The target was large ribosomal subunit protein uL23.

Target sequence: MEARDILKRPVITELSSEQMAEQKYTFEVDTRANKTEVKNAVETIFGVKVEKVNIMNYKGKKKRVGRYTGLTNKRRKAVVTLAEGEIELFEM

Starting antibody Fv, with heavy chain (HC) and light chain (LC) each numbered sequentially: VH: EVQLVQSGGGLVQPGRSLRLSCTASGFTRPAKLISWVRQAPGKGLEWVGFIRNKAYGYTTEYAASVKGRFTISRDDSKSIAYLQMNSLKTEDTAVYYCTRTQRLEEYWGQGTLVTVSS VL: DVVMTQSPLSLPVTPGEPASISCRSSQSVVSSKGNDRLDWYLQKPGQSPQLLIYLASFLASGVPDRFSGSGSGTDFTLKISRVEAEDVGVYYCMQSVHSKPPTFGPGTKVDIK

In silico complex, binder last:
Amino acid sequence: MEARDILKRPVITELSSEQMAEQKYTFEVDTRANKTEVKNAVETIFGVKVEKVNIMNYKGKKKRVGRYTGLTNKRRKAVVTLAEGEIELFEM
Amino acid sequence: EVQLVQSGGGLVQPGRSLRLSCTASGFTRPAKLISWVRQAPGKGLEWVGFIRNKAYGYTTEYAASVKGRFTISRDDSKSIAYLQMNSLKTEDTAVYYCTRTQRLEEYWGQGTLVTVSS
Amino acid sequence: DVVMTQSPLSLPVTPGEPASISCRSSQSVVSSKGNDRLDWYLQKPGQSPQLLIYLASFLASGVPDRFSGSGSGTDFTLKISRVEAEDVGVYYCMQSVHSKPPTFGPGTKVDIK
Repeated sequence: MEARDILKRPVITELSSEQMAEQKYTFEVDTRANKTEVKNAVETIFGVKVEKVNIMNYKGKKKRVGRYTGLTNKRRKAVVTLAEGEIELFEM
Repeated sequence: EVQLVQSGGGLVQPGRSLRLSCTASGFTRPAKLISWVRQAPGKGLEWVGFIRNKAYGYTTEYAASVKGRFTISRDDSKSIAYLQMNSLKTEDTAVYYCTRTQRLEEYWGQGTLVTVSS
Repeated sequence: DVVMTQSPLSLPVTPGEPASISCRSSQSVVSSKGNDRLDWYLQKPGQSPQLLIYLASFLASGVPDRFSGSGSGTDFTLKISRVEAEDVGVYYCMQSVHSKPPTFGPGTKVDIK
């Protein structure tokens, strides 16, 4: 899996924004991605060093379509703690 | 909740000056980068310039079209950024947007119309 | 300055169908770190621009999976797998290689036909 296929998008919340000051970044990742793949992807895409990766899995939400109930898509998130560097949208 | 609220636009004659303001609220940290982007009526986006944060000495960069006439400044104690526009030309007529960039976050103000006309 | 071009400039679409927008730069937008410094913005009618994609292919926070970006060097593509009504607006590519002023493409107006 290519690094671009592993990292989908950052997750920006009040908590995750505060955590970025502590070098912790939250990403939505491919549901098949493991810790090693996430670490390698972040290091490759952003040119940083990763200390650790914590994986969190989310079940789909219940959703009604007519008289039927089903689950929305599953999601996987990773909290990536950097050993070195920062992740920025704009290089200063 | 975070917001960028812009003010200071209006109608001015060529050769005059105008100052735009961009006020931030709800942010816990000063932005690393504050940029100004403009859009002439019916046209695309044009970068105007930016100002870096204190760690980078508040250094600025400008588009060639405005360099020497426009000055970007910031007052982090008030969470306000300014665009001082001198020697305005009709070509400067546009909606002016301010933006704030920090890590993986980027926010845009609502835009302020500046009309430079005789 | 790096000149950015886009094709097409106007893209009428049918909801549910795919859409594709090309962006080309007059010079490489690869940074010293090897990243493609190519971003995509959407400006919906009456709104400020919003970031959709950065580093050519990485989705911004909250952007739906139907959006994707690809390309490298000087040739880039934004795709929408299934256009929705809320996707109408003008799409701009932008380069931000740190040694040059940022520049935008001319925009591609996506509208429902």

Every structure and outcome here came from computational prediction, and none was measured in an assay.

The first design put tyrosine in place of HC Leu104, a CDR-H3 residue nestled among target Pro10, Met20, Tyr25, Phe27, Ile87 and Leu89. Swapped into the starting sequence, it severely impaired predicted binding and was dropped. Tyrosine kept those neighbors and reached target Ile12, but hydrogen bonds from HC Glu105 to target Ser17 and from LC Leu59 to target Lys8 disappeared. The larger, more polar ring probably suited this hydrophobic pocket poorly.

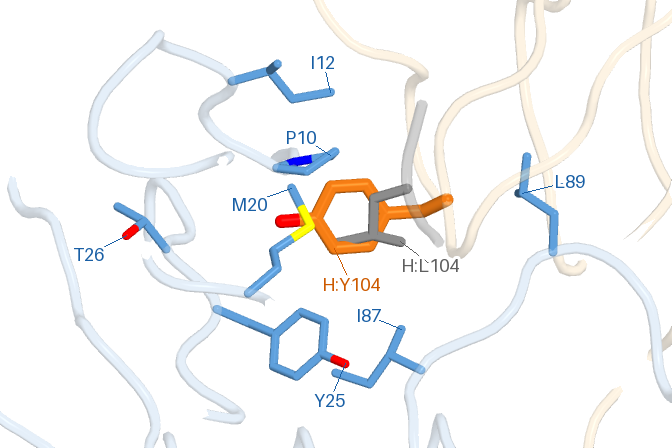
Tyrosine (orange) in place of HC Leu104 (gray), with target residues including Pro10, Met20, Tyr25 and Ile87 in blue. Only one of the repeated predictions is pictured each time, with dashes for its possible hydrogen bonds; a bond that most other predictions lack is treated as absent in the text.

Next came isoleucine in place of LC Phe58, which lay in CDR-L2 against target Leu7, Lys8, Arg9, Pro10 and Phe27. Predicted binding went up, and this design became the parent sequence. Isoleucine touched target Leu7 and Ile45, and the backbone of LC Gly71 gained a hydrogen bond to target Arg4. Although CDR-H3 lost some contacts, the smaller side chain may have let the light chain settle more comfortably.

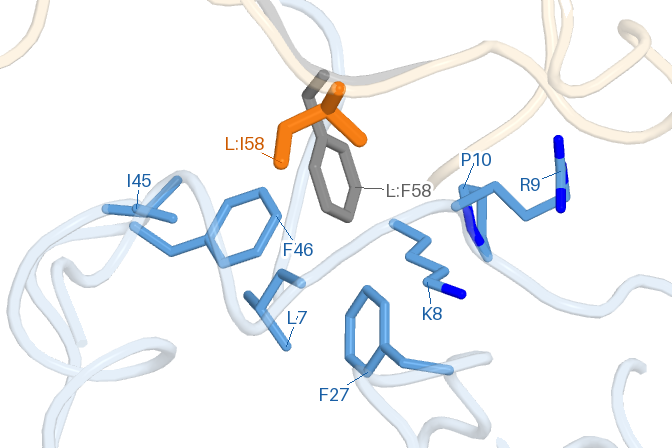
Isoleucine in place of LC Phe58, with target Leu7 through Pro10, Phe27, Ile45 and Phe46.

Tyrosine was then tried in place of LC Lys33, a CDR-L1 residue that formed a salt bridge with target Glu91. After this substitution, the antibody was expected to bind far more loosely, so the parent sequence stood. The variant could not be placed reliably on the target, leaving its contacts unknown. Losing the positive charge near target Glu91 was one plausible cause.

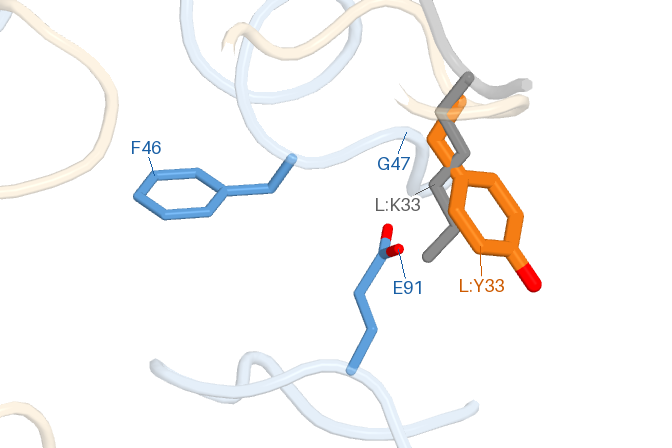
Tyrosine in place of LC Lys33, overlaid on the parent sequence's pose beside target Phe46, Gly47 and Glu91.

Another design combined arginine in place of LC Lys33 with asparagine in place of LC Ser57. The lysine had paired with target Glu91, while the serine, in CDR-L2, had rested against target Arg4. The outcome was a gain in predicted binding, and both substitutions were carried forward. The arginine hydrogen-bonded to the backbone of target Ile45 and lay against Phe46 and Gly47, and the asparagine hydrogen-bonded to the backbone of target Arg4. Both side chains could offer hydrogen bonds to exposed carbonyls, which may have outweighed some lost packing elsewhere, but neither was tested alone.

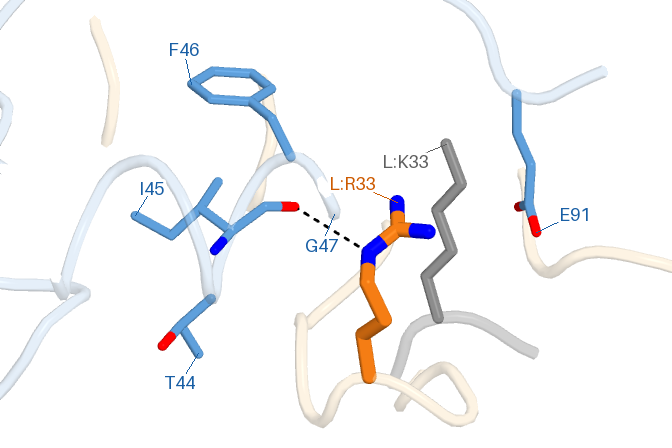
Arginine in place of LC Lys33, with target Thr44 through Gly47 and Glu91.

In CDR-H3, leucine went in place of HC Glu105, which touched target Ile12. This appeared to leave computed affinity much lower, and glutamate stayed. Leucine still touched Ile12, while target Phe90 lost its contact with HC Leu33 and picked up light-chain neighbors. The position may have needed a polar side chain, though the contacts did not explain so large a loss.

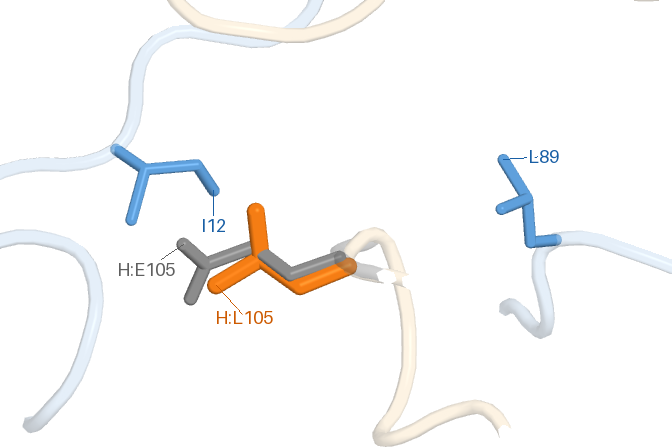
Leucine in place of HC Glu105, with target Ile12 and Leu89.

Histidine in place of HC Leu104 was then paired with arginine in place of HC Glu105. In the parent sequence, the leucine met target Pro10, Phe27 and Ile87, and the glutamate met Ile12. Together the substitutions sharply weakened modelled binding, and neither was kept. Those contacts all survived, and histidine added target Tyr25. A polar ring in a hydrophobic pocket, the reversed charge next door, or both could have been responsible.

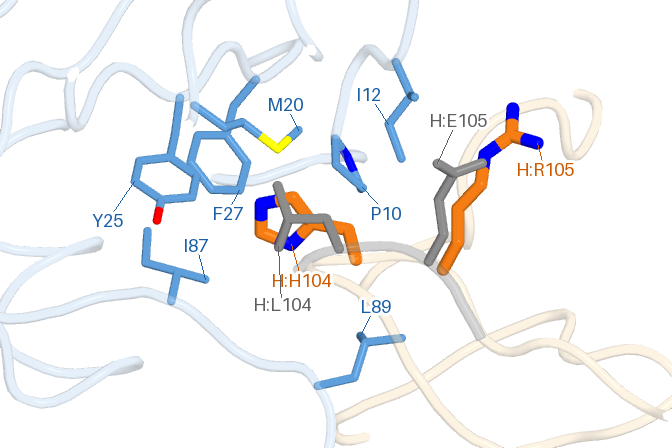
Histidine and arginine in place of HC Leu104 and HC Glu105, with target Pro10, Ile12, Tyr25, Phe27 and Ile87.

The next design had lysine in place of HC Leu33, a CDR-H1 residue that leaned on target Phe90. Predicted binding was essentially flat, so the parent sequence was retained. Lysine gave up the Phe90 contact and hydrogen-bonded to the backbone of target Glu91, apparently an even trade.

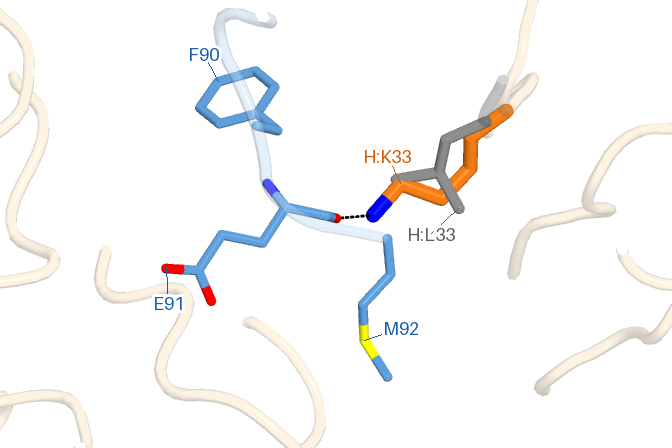
Lysine in place of HC Leu33, with target Phe90, Glu91 and Met92.

Tyrosine in place of HC Glu105 again changed the residue beside target Ile12. With it, the antibody was predicted to bind more loosely, and the design was set aside. Tyrosine kept the Ile12 contact and added a hydrogen bond to target Ser17. Since every replacement here had removed a negative charge, the carboxylate may have mattered, even without a visible salt bridge to the target.

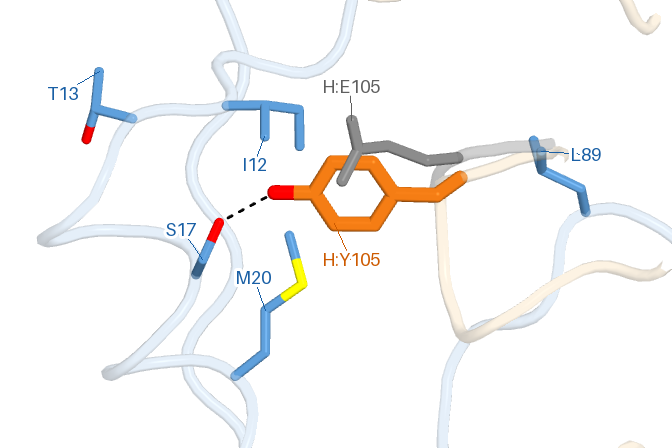
Tyrosine in place of HC Glu105, with target Ile12, Thr13, Ser17, Met20 and Leu89.

Methionine was then put in place of HC Leu33, the neighbor of target Phe90. The result was no real change in computed binding, and leucine remained. Methionine reached both target Phe90 and Met92, and HC Arg103 gained a hydrogen bond to the backbone of target Met20. Together with the lysine result, this suggested a tolerant position facing the target's C-terminal tail.

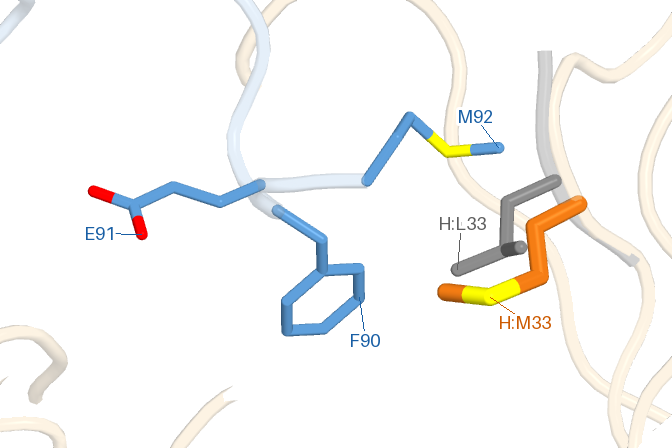
Methionine in place of HC Leu33, with target Phe90, Glu91 and Met92.

Then came proline in place of HC Arg103. This CDR-H3 arginine touched target Met20, formed a salt bridge with Glu86 and shared a backbone-to-backbone hydrogen bond with Leu89. Predicted affinity came out lower, and proline was not adopted. It only grazed target Met20, Tyr25 and Ile87, and both polar interactions were gone. Proline has no amide hydrogen and restricts the backbone, so it probably disrupted the main-chain pairing.

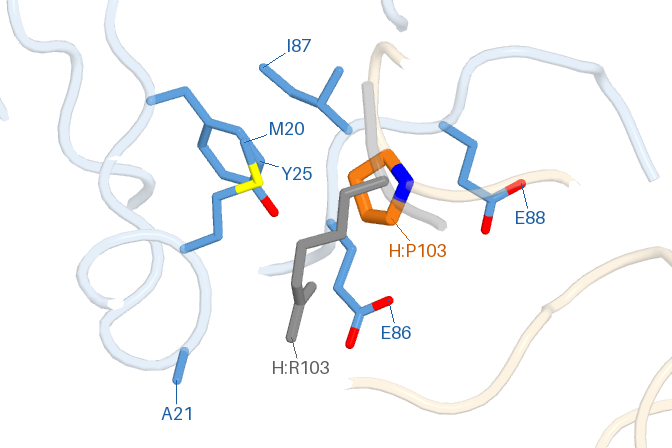
Proline in place of HC Arg103, with target Met20, Tyr25, Glu86 and Ile87.

In CDR-L2, isoleucine went in place of LC Leu59, which paired its backbone with that of target Lys8 and rested against Arg9. Introduced into the parent sequence, it impaired predicted binding and was discarded. Both contacts persisted, so they offered no explanation for the decline.

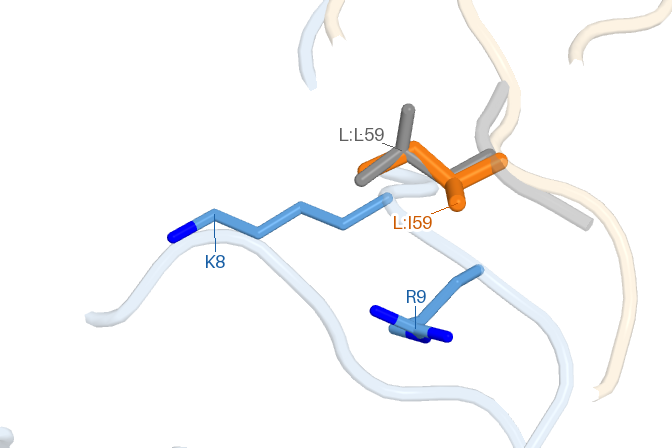
Isoleucine in place of LC Leu59, with target Lys8 and Arg9.

Another design placed tryptophan where HC Arg103 had engaged target Met20, Glu86 and Leu89. Modelled binding was about level with the parent sequence, which kept its arginine. Tryptophan lost the salt bridge but spread across target Met20, Ala21, Tyr25 and Glu86, while its backbone held the hydrogen bond to Leu89 and added one to Glu88. Set beside proline, this suggested that the charge could be exchanged for packing as long as the backbone pairing survived.

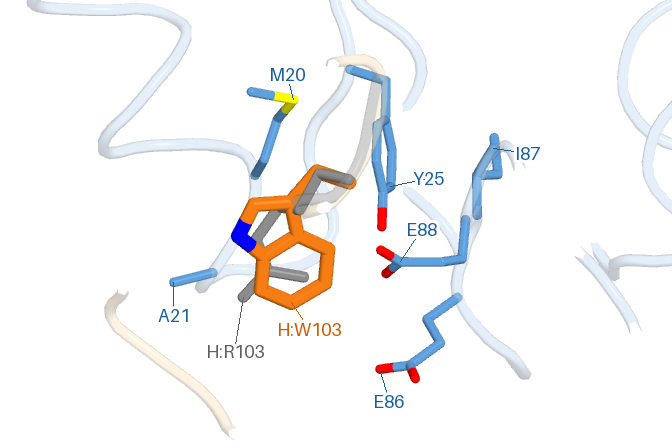
Tryptophan in place of HC Arg103, with target Met20, Ala21, Tyr25, Glu86 and Glu88.

Lysine was next tried in place of LC Ser61, a CDR-L2 residue tucked against target Ile12. Afterward, the antibody was expected to bind much more weakly, so serine stayed. Lysine found no consistent partner, and the whole antibody shifted on the target. CDR-H1 rearranged its contacts around target Glu86, while HC Arg52 and HC Tyr56 let go of target Met92. There was probably too little room for a long, charged side chain in the original arrangement.

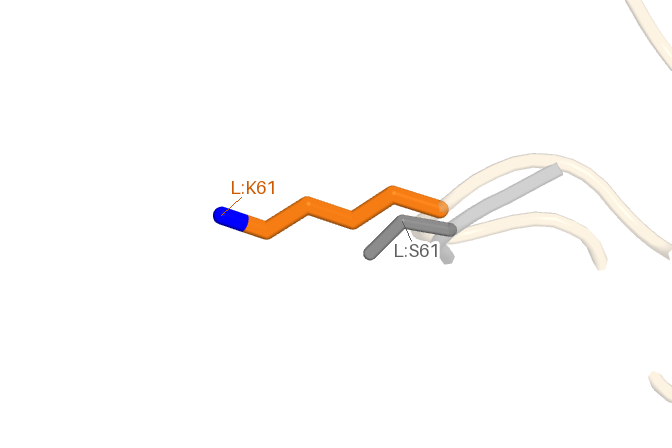
Lysine in place of LC Ser61, with the earlier antibody overlaid on the new pose and no target residue near enough to show.

Phenylalanine in place of LC Leu59 revisited the contact with target Lys8 and Arg9. The outcome was a loss of predicted binding, and the parent sequence stood. The ring still touched Arg9 and the backbone bond to Lys8 held, although LC Tyr54 lost contact with target Pro10. As isoleucine had also fared worse, leucine's particular shape seemed to count for more than hydrophobicity alone.

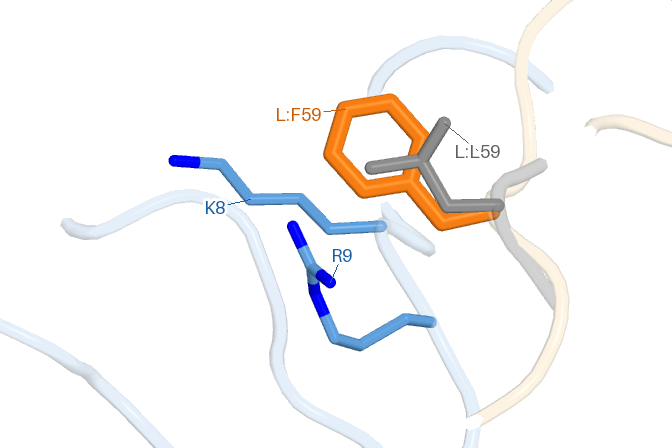
Phenylalanine in place of LC Leu59, with target Lys8 and Arg9.

Phenylalanine also went in place of LC Tyr54, a framework residue lying against target Pro10 and Leu89. This appeared to leave computed affinity higher, and the substitution was kept. The ring retained both neighbors and added target Phe46. Elsewhere, HC Arg103 gained a hydrogen bond to target Tyr25, HC Leu33 reached target Met92, and LC Ser61 reached target Pro10. Removing the hydroxyl probably made the ring a better match for its nonpolar surroundings.

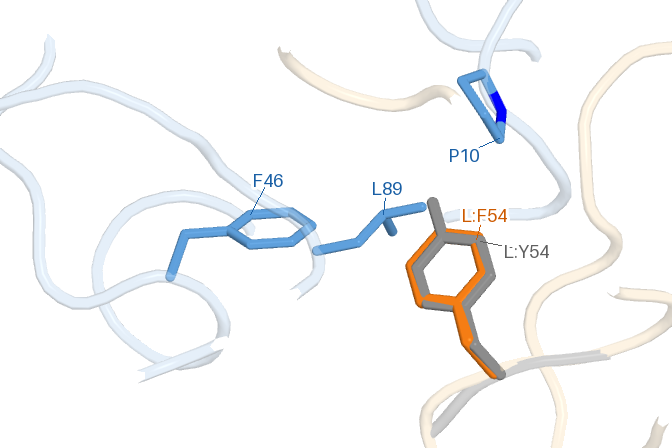
Phenylalanine in place of LC Tyr54, with target Pro10, Phe46 and Leu89.

That design was the best overall, carrying LC Arg33, Phe54, Asn57 and Ile58 with an unchanged heavy chain. Its interface was modelled with confidence, and its predicted binding was far better than that of the starting antibody.

Final sequence: VH: EVQLVQSGGGLVQPGRSLRLSCTASGFTRPAKLISWVRQAPGKGLEWVGFIRNKAYGYTTEYAASVKGRFTISRDDSKSIAYLQMNSLKTEDTAVYYCTRTQRLEEYWGQGTLVTVSS VL: DVVMTQSPLSLPVTPGEPASISCRSSQSVVSSRGNDRLDWYLQKPGQSPQLLIFLANILASGVPDRFSGSGSGTDFTLKISRVEAEDVGVYYCMQSVHSKPPTFGPGTKVDIK

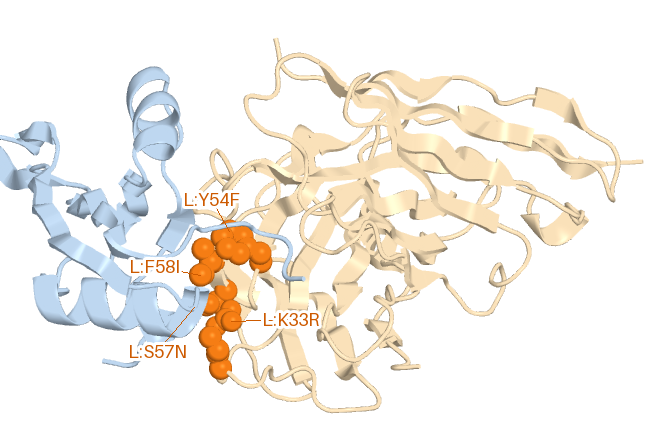
The final complex, with the target in pale blue, the antibody in pale orange and the substituted side chains as orange spheres.

Overall, the predictions favored a binder that covered this target's hydrophobic surface with well-fitted nonpolar side chains. That meant leucine at HC 104 against target Pro10, Tyr25, Phe27 and Ile87, and phenylalanine at LC 54 against target Pro10, Phe46 and Leu89. Isoleucine was preferred to phenylalanine at LC 58, although it made no direct contact in the final model.

Around that core, the favored designs hydrogen-bonded to the target's backbone. HC 103 paired with target Leu89 and accepted arginine or tryptophan, while LC 59 paired with target Lys8 and did best as leucine. LC Arg33 and LC Asn57, favored as a pair, reached the backbone at target Ile45 and Arg4. The final model also matched charges, with HC Arg29, Lys32 and Arg103 at target Glu86, LC Arg33 at target Glu91, and LC Asp36 and Asp65 at target Arg4 and Arg9, respectively.

HC 33 tolerated lysine or methionine, but the predictions favored keeping glutamate at HC 105 and a small serine at LC 61. They argued against polar rings at HC 104, proline at HC 103, tyrosine at LC 33, isoleucine or phenylalanine at LC 59, and lysine at LC 61.